# Side-chain swaps in a minibinder for an alphaproteobacterial metal-binding protein

## The starting interface

The starting design is a 64-residue minibinder that rests a helix and the loop before it against a metal-binding protein from Alphaproteobacteria. All structures and changes in binding described here are computed predictions, and none has been checked by experiment.

Target sequence: MGVILHVCTTCRAGQPLVEGEPCAGARMGAAIGALAVPEGVTIKPVECLSACKFGPTIALSGPDRWSYLYGPVTEDDAALILDYAAAFAATPDGIVPWRERPSLFRKNVIARLPAPETTT

Starting binder sequence: GRIFRYVVFFRLRGRDMRRELDYTFPDDEDEDVNDRELVWYLLYEEGFNPNDFYIISFYFRRIQ

Computed backbone of the complex, before any changes:
Amino acid sequence: MGVILHVCTTCRAGQPLVEGEPCAGARMGAAIGALAVPEGVTIKPVECLSACKFGPTIALSGPDRWSYLYGPVTEDDAALILDYAAAFAATPDGIVPWRERPSLFRKNVIARLPAPETTT
Amino acid sequence: GRIFRYVVFFRLRGRDMRRELDYTFPDDEDEDVNDRELVWYLLYEEGFNPNDFYIISFYFRRIQ
Repeated sequence: MGVILHVCTTCRAGQPLVEGEPCAGARMGAAIGALAVPEGVTIKPVECLSACKFGPTIALSGPDRWSYLYGPVTEDDAALILDYAAAFAATPDGIVPWRERPSLFRKNVIARLPAPETTT
Repeated sequence: GRIFRYVVFFRLRGRDMRRELDYTFPDDEDEDVNDRELVWYLLYEEGFNPNDFYIISFYFRRIQ
């Protein structure tokens, strides 16, 4: 089963909206969508992850894995985000070895959620 | 590298536990990290199951 990268596309990152221009989250989502998606990763845009104070934000989740919420992340981080999603997908439990985590993913952790307890 | 000592108080399957965990930051790693995530990871590296423990508190100091 693959992992899901949720991308918050509506986050302004504390900037005023400019009519006719994409917000920070929308730019990040577009940058991610312009790159090749790693095997085992599904990108799902979401309107809001309710973490606007830390935005823009992303979340990683998958079967039998701890889930993580990260922010701030930006359009400039798109390739790094996808590379990290692939690393997350390669783990059995969502815990990427510390030294393999880019600085962004060591610093900008907002939250983690335990793996669901499941028999399946 | 720069060595930090973390003194961690955690609960494991209902038992209160204490560990001293040293982490050496390589020259190319920024010390500005999420400390709770690092401590959590260090306990995981020690072999503790993340589903079985939670951190109560910790403190740290640089020792080198």

The binder's Tyr23, Glu29, Val33, Glu37, Leu38 and Tyr41 gather around the target's Trp98. On the binder's helix, Glu37 pairs with the target's Arg101 and Arg112, while Trp40, Tyr41 and Tyr44 cover the target's Ile95. The binder's loop runs past the target's Arg106 and Lys107. Each mutant is built on the best design so far and compared with it.

## The start of the helix and the preceding loop

The first mutant carries R36D, which reverses the charge of a binder helix residue that has no lasting contact with the target. It scores about level with the starting design and is not kept. Asp36 only grazes the target's Arg112, and the binder's Asp32 stops packing against Lys107, so any electrostatic benefit seems small or offset.

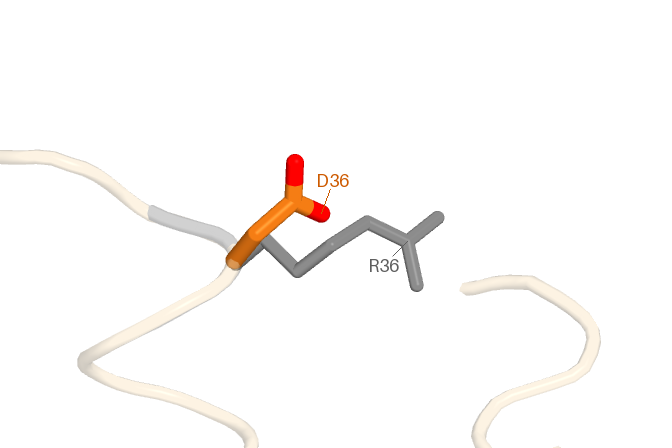
The R36D swap, with no target residue near enough to draw; in the close-ups, old side chains are gray, new ones orange and target residues blue. Throughout, dashed lines are the polar contacts of just the one model drawn; the discussion ignores those that don't recur across predictions.

The next mutant combines Y23E, E29D, D30E and N34S. The binder's Tyr23 and Glu29 both hydrogen-bond to the target's Trp98, Glu29 also pairs with Arg106, Asp30 brushes Ser103, and Asn34 bonds to the backbones of Arg106 and Val109. The mutant scores below the starting design. Asp29 keeps the salt bridge and the binder's Glu31 adds another to Arg106, but the other three new residues make no lasting contact, and the binder's Val33 and Asp32 lose their packing. Charge pairing apparently cannot replace this close fit, although no single swap can be blamed.

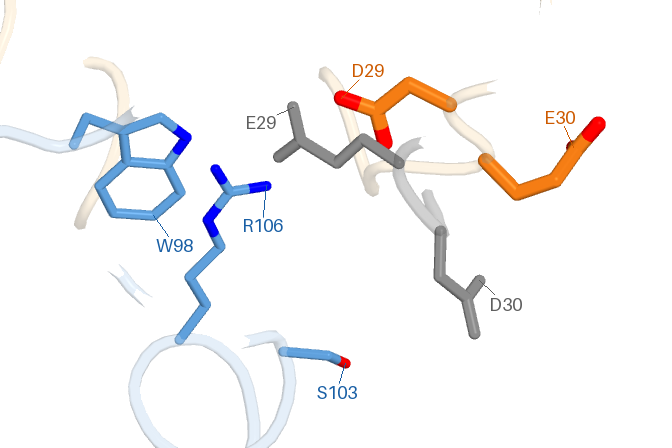
E29D and D30E near the target's Trp98, Ser103 and Arg106.

## The helix face and its flanks

D16E, V33D, W40R and E46N are made together. The binder's Asp16 and Glu46 have no stable target contacts, whereas Val33 lies against the target's Trp98 and Arg106, and Trp40 against Trp66, Ile95 and Arg112. This mutant scores far below the starting design, and the prediction cannot place it reliably on the target. Putting charges at two packing positions, including an arginine beside Arg112, is a plausible cause.

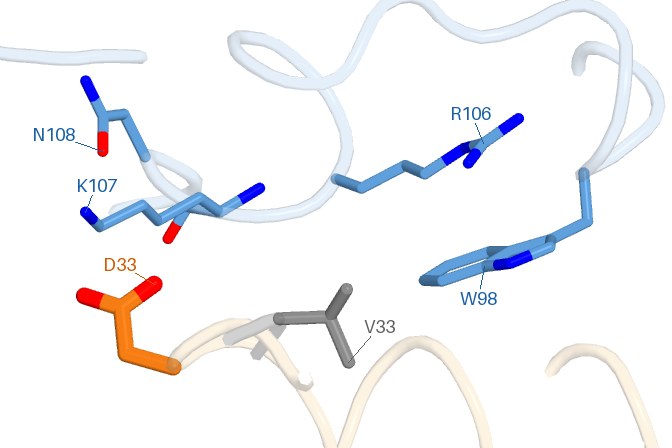
V33D overlaid on the earlier pose, with the target's Trp98, Arg106, Lys107 and Asn108.

Another mutant rewrites the helix face with E37K, L38Q, Y41M and Y44W. Besides its two salt bridges, the binder's Glu37 hydrogen-bonds to the target's Tyr68. Leu38 touches Trp98, Tyr41 spans Ile95, Pro97 and Trp98, and Tyr44 bonds to Asp93 while resting on Ile95. The score falls far below that of the starting design, with no dependable binding mode. So many contacts are altered that this mutant alone cannot separate their effects.

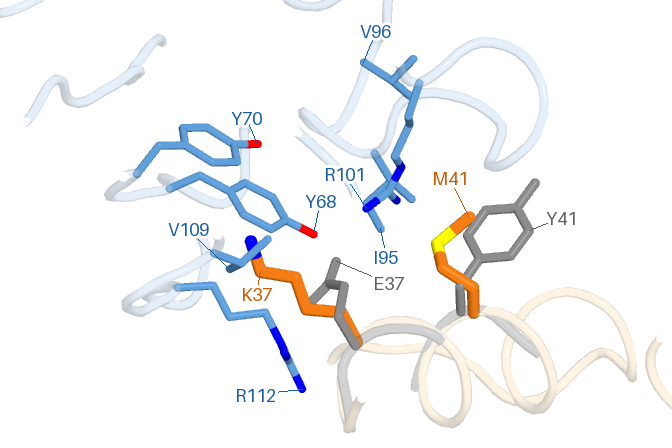
E37K and Y41M overlaid on the earlier pose, with target residues including Tyr68, Ile95, Arg101 and Arg112.

E37K is then made alone, replacing the binder carboxylate that links the target's Tyr68, Arg101 and Arg112. It scores far below the starting design, and the binder's position is uncertain. A lysine would set a positive charge beside two arginines, probably turning attraction into repulsion. This swap would be enough to account for the previous result.

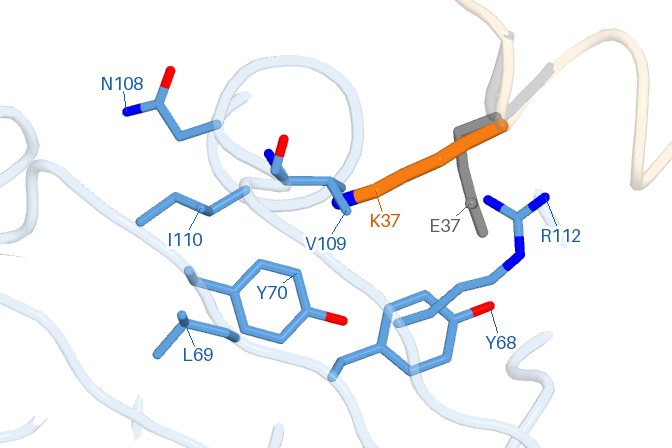
E37K overlaid on the earlier pose, with target residues including Tyr68, Val109 and Arg112.

The following mutant carries E29W, N34Y, W40V and N51W. The binder's Glu29 engages the target's Trp98 and Arg106, Asn34 bonds to the target backbone, Trp40 covers Trp66, Ile95 and Arg112, and Asn51 just reaches Trp66. The combination scores far below the starting design and yields no trustworthy complex. Bulky rings may crowd the polar loop positions, while valine may be too small to replace the indole.

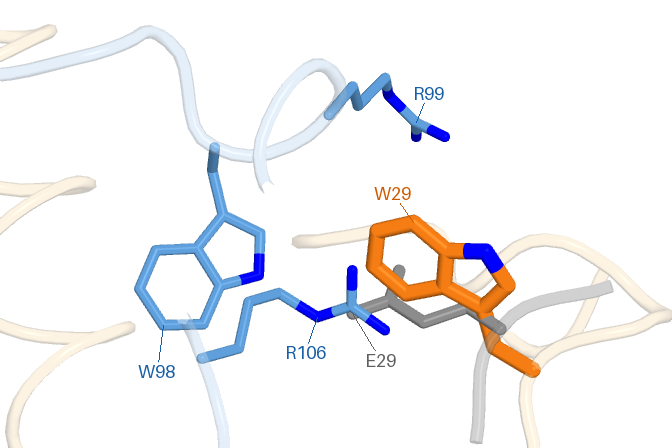
E29W beside the target's Trp98, Arg99 and Arg106.

V33F, W40F, Y41F and Y44D change four binder packing residues: Val33 against the target's Trp98 and Arg106, and the three aromatics over Ile95. Tyr41 also bonds to the Trp98 backbone, and Tyr44 to Asp93. The mutant scores far below the starting design, without a reliable placement. An aspartate facing Asp93, crowding at position 33 and the loss of the tyrosine hydroxyls are all possible causes.

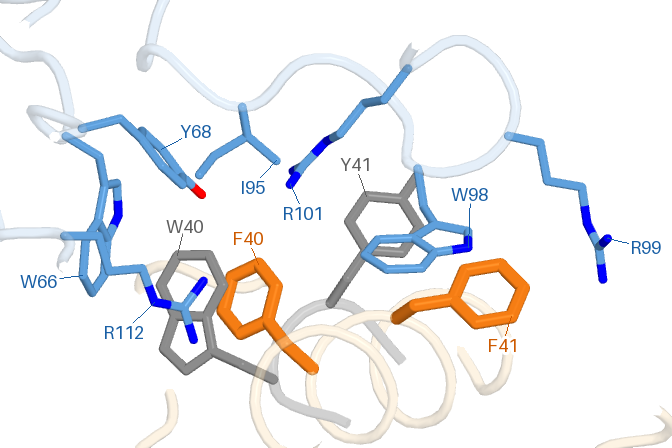
Y41F and W40F with target residues including Trp66, Ile95, Trp98 and Arg112.

In the mutant with E29D, E37I, W40Y and P50V, the swaps replace two binder glutamates that pair with target arginines, along with Trp40 and Pro50, which both lean on the target's Trp66. Its score is far below the starting design's, and the modelled arrangement is unreliable. Isoleucine cannot make the salt bridges or hydrogen bond of Glu37, a likely contributor, though the other swaps may share responsibility.

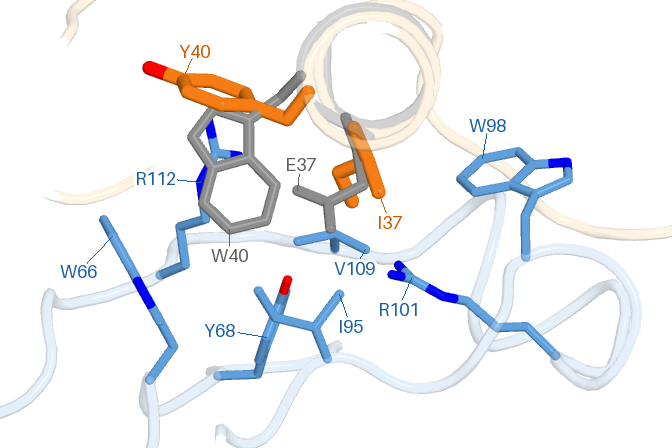
E37I and W40Y overlaid on the earlier pose, with target residues including Trp66, Tyr68, Arg101 and Arg112.

## Around the target's Trp98, Arg99 and Lys107

P26L changes a binder loop proline that makes only glancing contact with the target's Arg99. The mutant scores above the starting design and becomes the best design so far. Leu26 packs against Arg99, the binder's Tyr23 joins it, and Glu29 gains a salt bridge to the same arginine. In exchange, Glu29 gives up its hydrogen bond to Trp98 and its packing on Arg106, and Glu37 its packing on Tyr68. The longer nonpolar side chain probably suits the hydrocarbon stem of Arg99, and removing proline may also let the loop adjust.

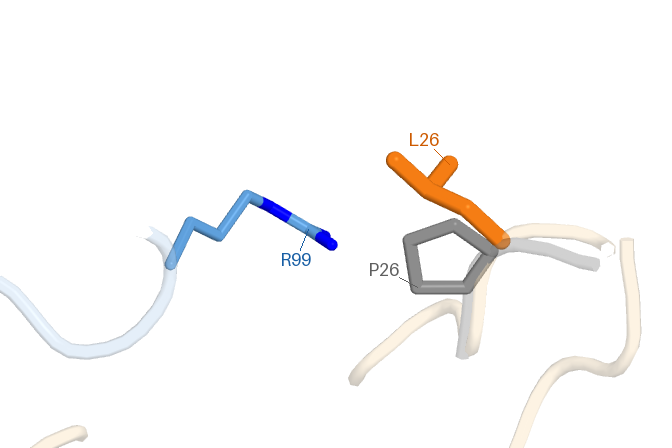
P26L beside the target's Arg99.

With Leu26 in place, D30K reverses the charge of the binder aspartate that brushes the target's Ser103. This scores below the best design so far. Lys30 finds no lasting partner, and the binder's loop loosens: Asp32 stops packing on Lys107, Val33 leaves Arg106, and Asn34 loses its backbone bond to Arg106. A positive charge near this basic stretch of the target may push the loop away.

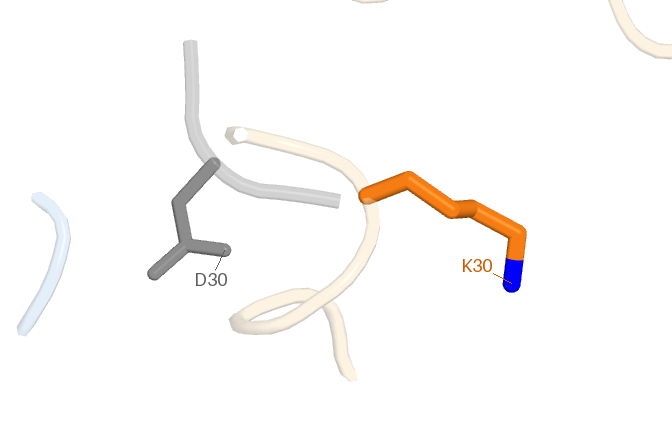
D30K with the previous binder overlaid on the new pose and no target residue near enough to draw.

L38F enlarges the binder leucine that sits against the target's Trp98. The mutant scores below the best design so far. Phe38 still touches Trp98, but the binder's Tyr23 loses both its hydrogen bond and its packing there, and Asp32 no longer packs on Lys107. The larger ring seems to keep its own contact at a neighbor's expense.

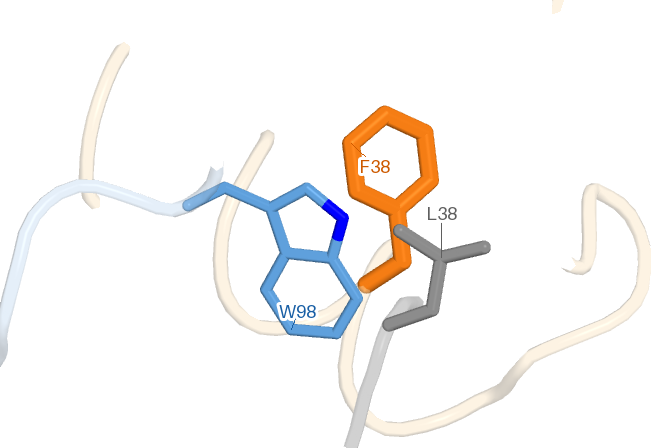
L38F against the target's Trp98.

D32N neutralizes the binder aspartate that packs against the target's Lys107 and forms a salt bridge with it. The score is essentially unchanged from the best design so far, and the swap is not adopted here. Asn32 keeps the packing without the salt bridge, suggesting that this ion pair contributes little.

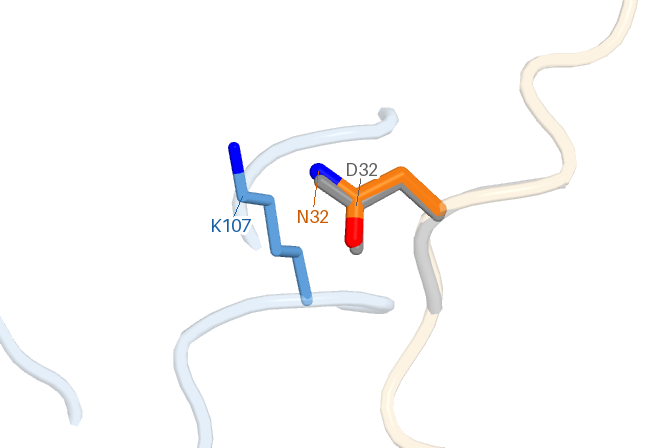
D32N beside the target's Lys107.

## The helix against Asp93, Ile95 and Arg112

Y44E replaces the binder tyrosine that hydrogen-bonds to the target's Asp93 and lies on Ile95. It scores far below the best design so far, and no credible complex emerges. Glutamate likely both repels Asp93 and covers Ile95 poorly, which would also fit the earlier mutant containing Y44D.

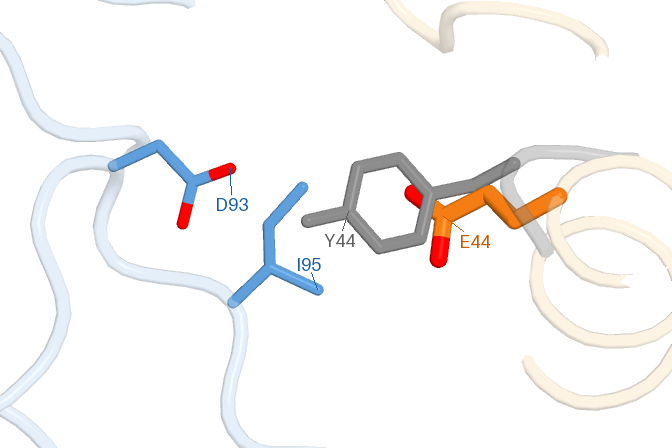
Y44E with the target's Asp93 and Ile95.

The next mutant combines D32N, D35N, R36D and W40F. The binder's Asp32 pairs with the target's Lys107, Asp35 and Arg36 have no lasting contacts, and Trp40 packs on Trp66, Ile95 and Arg112. It scores far above the best design so far, and all four swaps are carried forward. Asp36 now forms a salt bridge with Arg112, Phe40 retains all three partners of the tryptophan, Asn32 stays on Lys107, and Asn35 makes no stable contact. Elsewhere the binder's Asn34 gains packing on Val109, Glu37 on Tyr68, and Pro50 on Ile95.

The smaller ring may let the helix settle closer and bring Asp36 within reach of Arg112, but no swap can be credited individually. D32N and R36D each made little difference alone, and W40F also appeared in a mutant that scored far below the starting design, so context seems to matter.

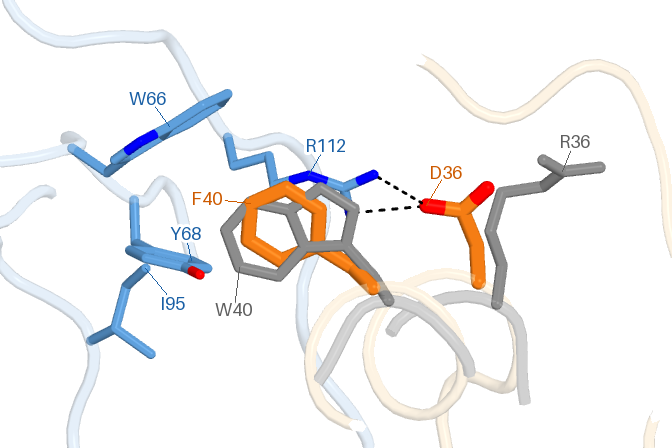
W40F and R36D with the target's Trp66, Tyr68, Ile95 and Arg112.

## Charged positions in the loop and helix

On this new background, E29K reverses the binder charge that bridges the target's Arg99 and Arg106. The mutant scores below the best design so far. Lys29 loses both salt bridges and merely skims Ser103. The binder's Asp30 picks up a salt bridge to Arg106, which may soften the loss without making it good.

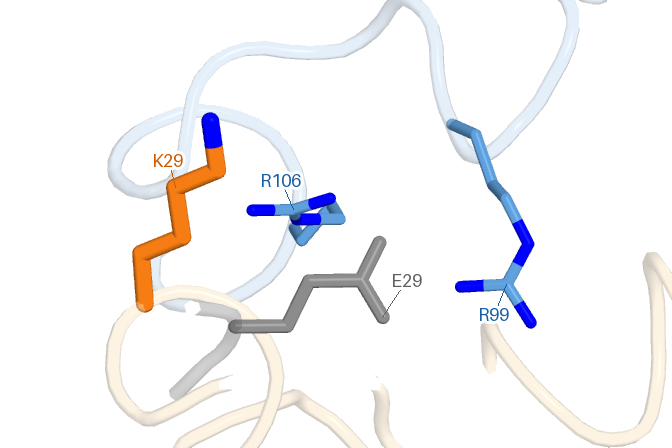
E29K near the target's Arg99 and Arg106.

E37R replaces the binder glutamate that bonds to the target's Tyr68, pairs with Arg101 and Arg112, and packs on Tyr68, Trp98 and Val109. It scores far below the best design so far. Arg37 still touches Trp98 and Val109, but its positive charge sits close to Arg112. The binder shifts, and its Asn32, Val33 and Asn34 each lose a packing contact. Together with the lysine and isoleucine mutants, this suggests that the pocket needs a carboxylate.

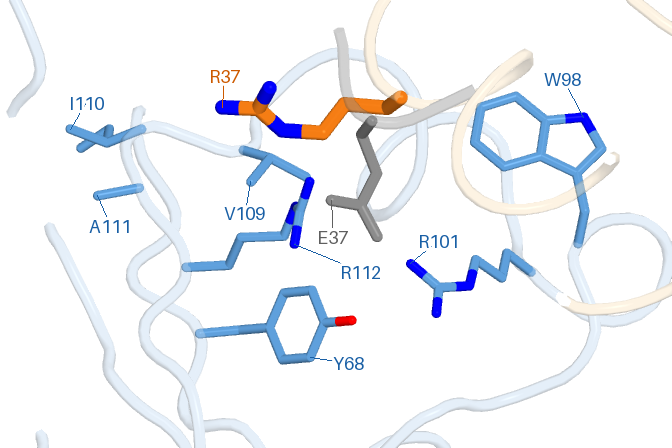
E37R with target residues including Tyr68, Trp98, Arg101 and Arg112.

D30S removes the charge from the binder aspartate at the edge of the target's Ser103. The mutant scores on a par with the best design so far and is not kept. Ser30 makes the same faint contact, and the binder's Glu29 regains packing on Arg106. Position 30 appears not to need a negative charge, although a positive one is unfavorable.

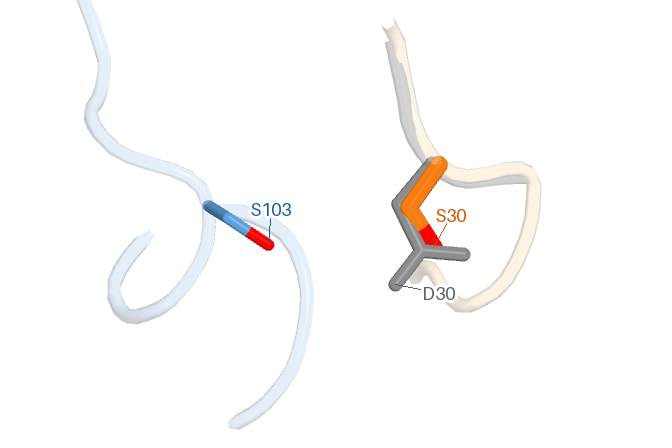
D30S beside the target's Ser103.

## The resulting design

The best design overall carries P26L, D32N, D35N, R36D and W40F. It scores far above the starting design, and its interface is predicted with confidence.

Final binder sequence: GRIFRYVVFFRLRGRDMRRELDYTFLDDEDENVNNDELVFYLLYEEGFNPNDFYIISFYFRRIQ

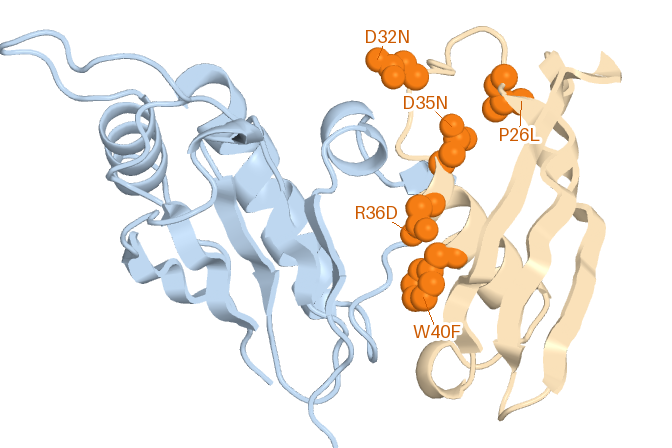
The final complex, with the target in pale blue, the binder in pale orange and side chains that differ from the start as orange spheres.

## What the target asks of a binder

The predictions favor acidic binder residues facing the target's arginines. Glu37 is the clearest case, linking Arg101, Arg112 and Tyr68, while Glu29 bridges Arg99 and Arg106. Asp36 adds a salt bridge to Arg112 in the final combination. Positive charges at binder positions 29, 30 and especially 37 are predicted to weaken binding, whereas small neutral polar residues are tolerated at 30 and 32.

The predictions also favor closely fitted nonpolar and aromatic side chains. The binder's Tyr23, Val33, Leu38 and Tyr41 surround the target's Trp98, and Leu26 lies along Arg99. Phe40, Tyr41, Tyr44 and Pro50 cover the patch centered on Ile95, while Asn34 holds the loop to the target backbone. Some of these roles rest on modelled contacts and combined swaps alone. Single swaps argue against a bulkier ring at binder position 38 and, strongly, against an acid at 44, where tyrosine both covers Ile95 and hydrogen-bonds to Asp93.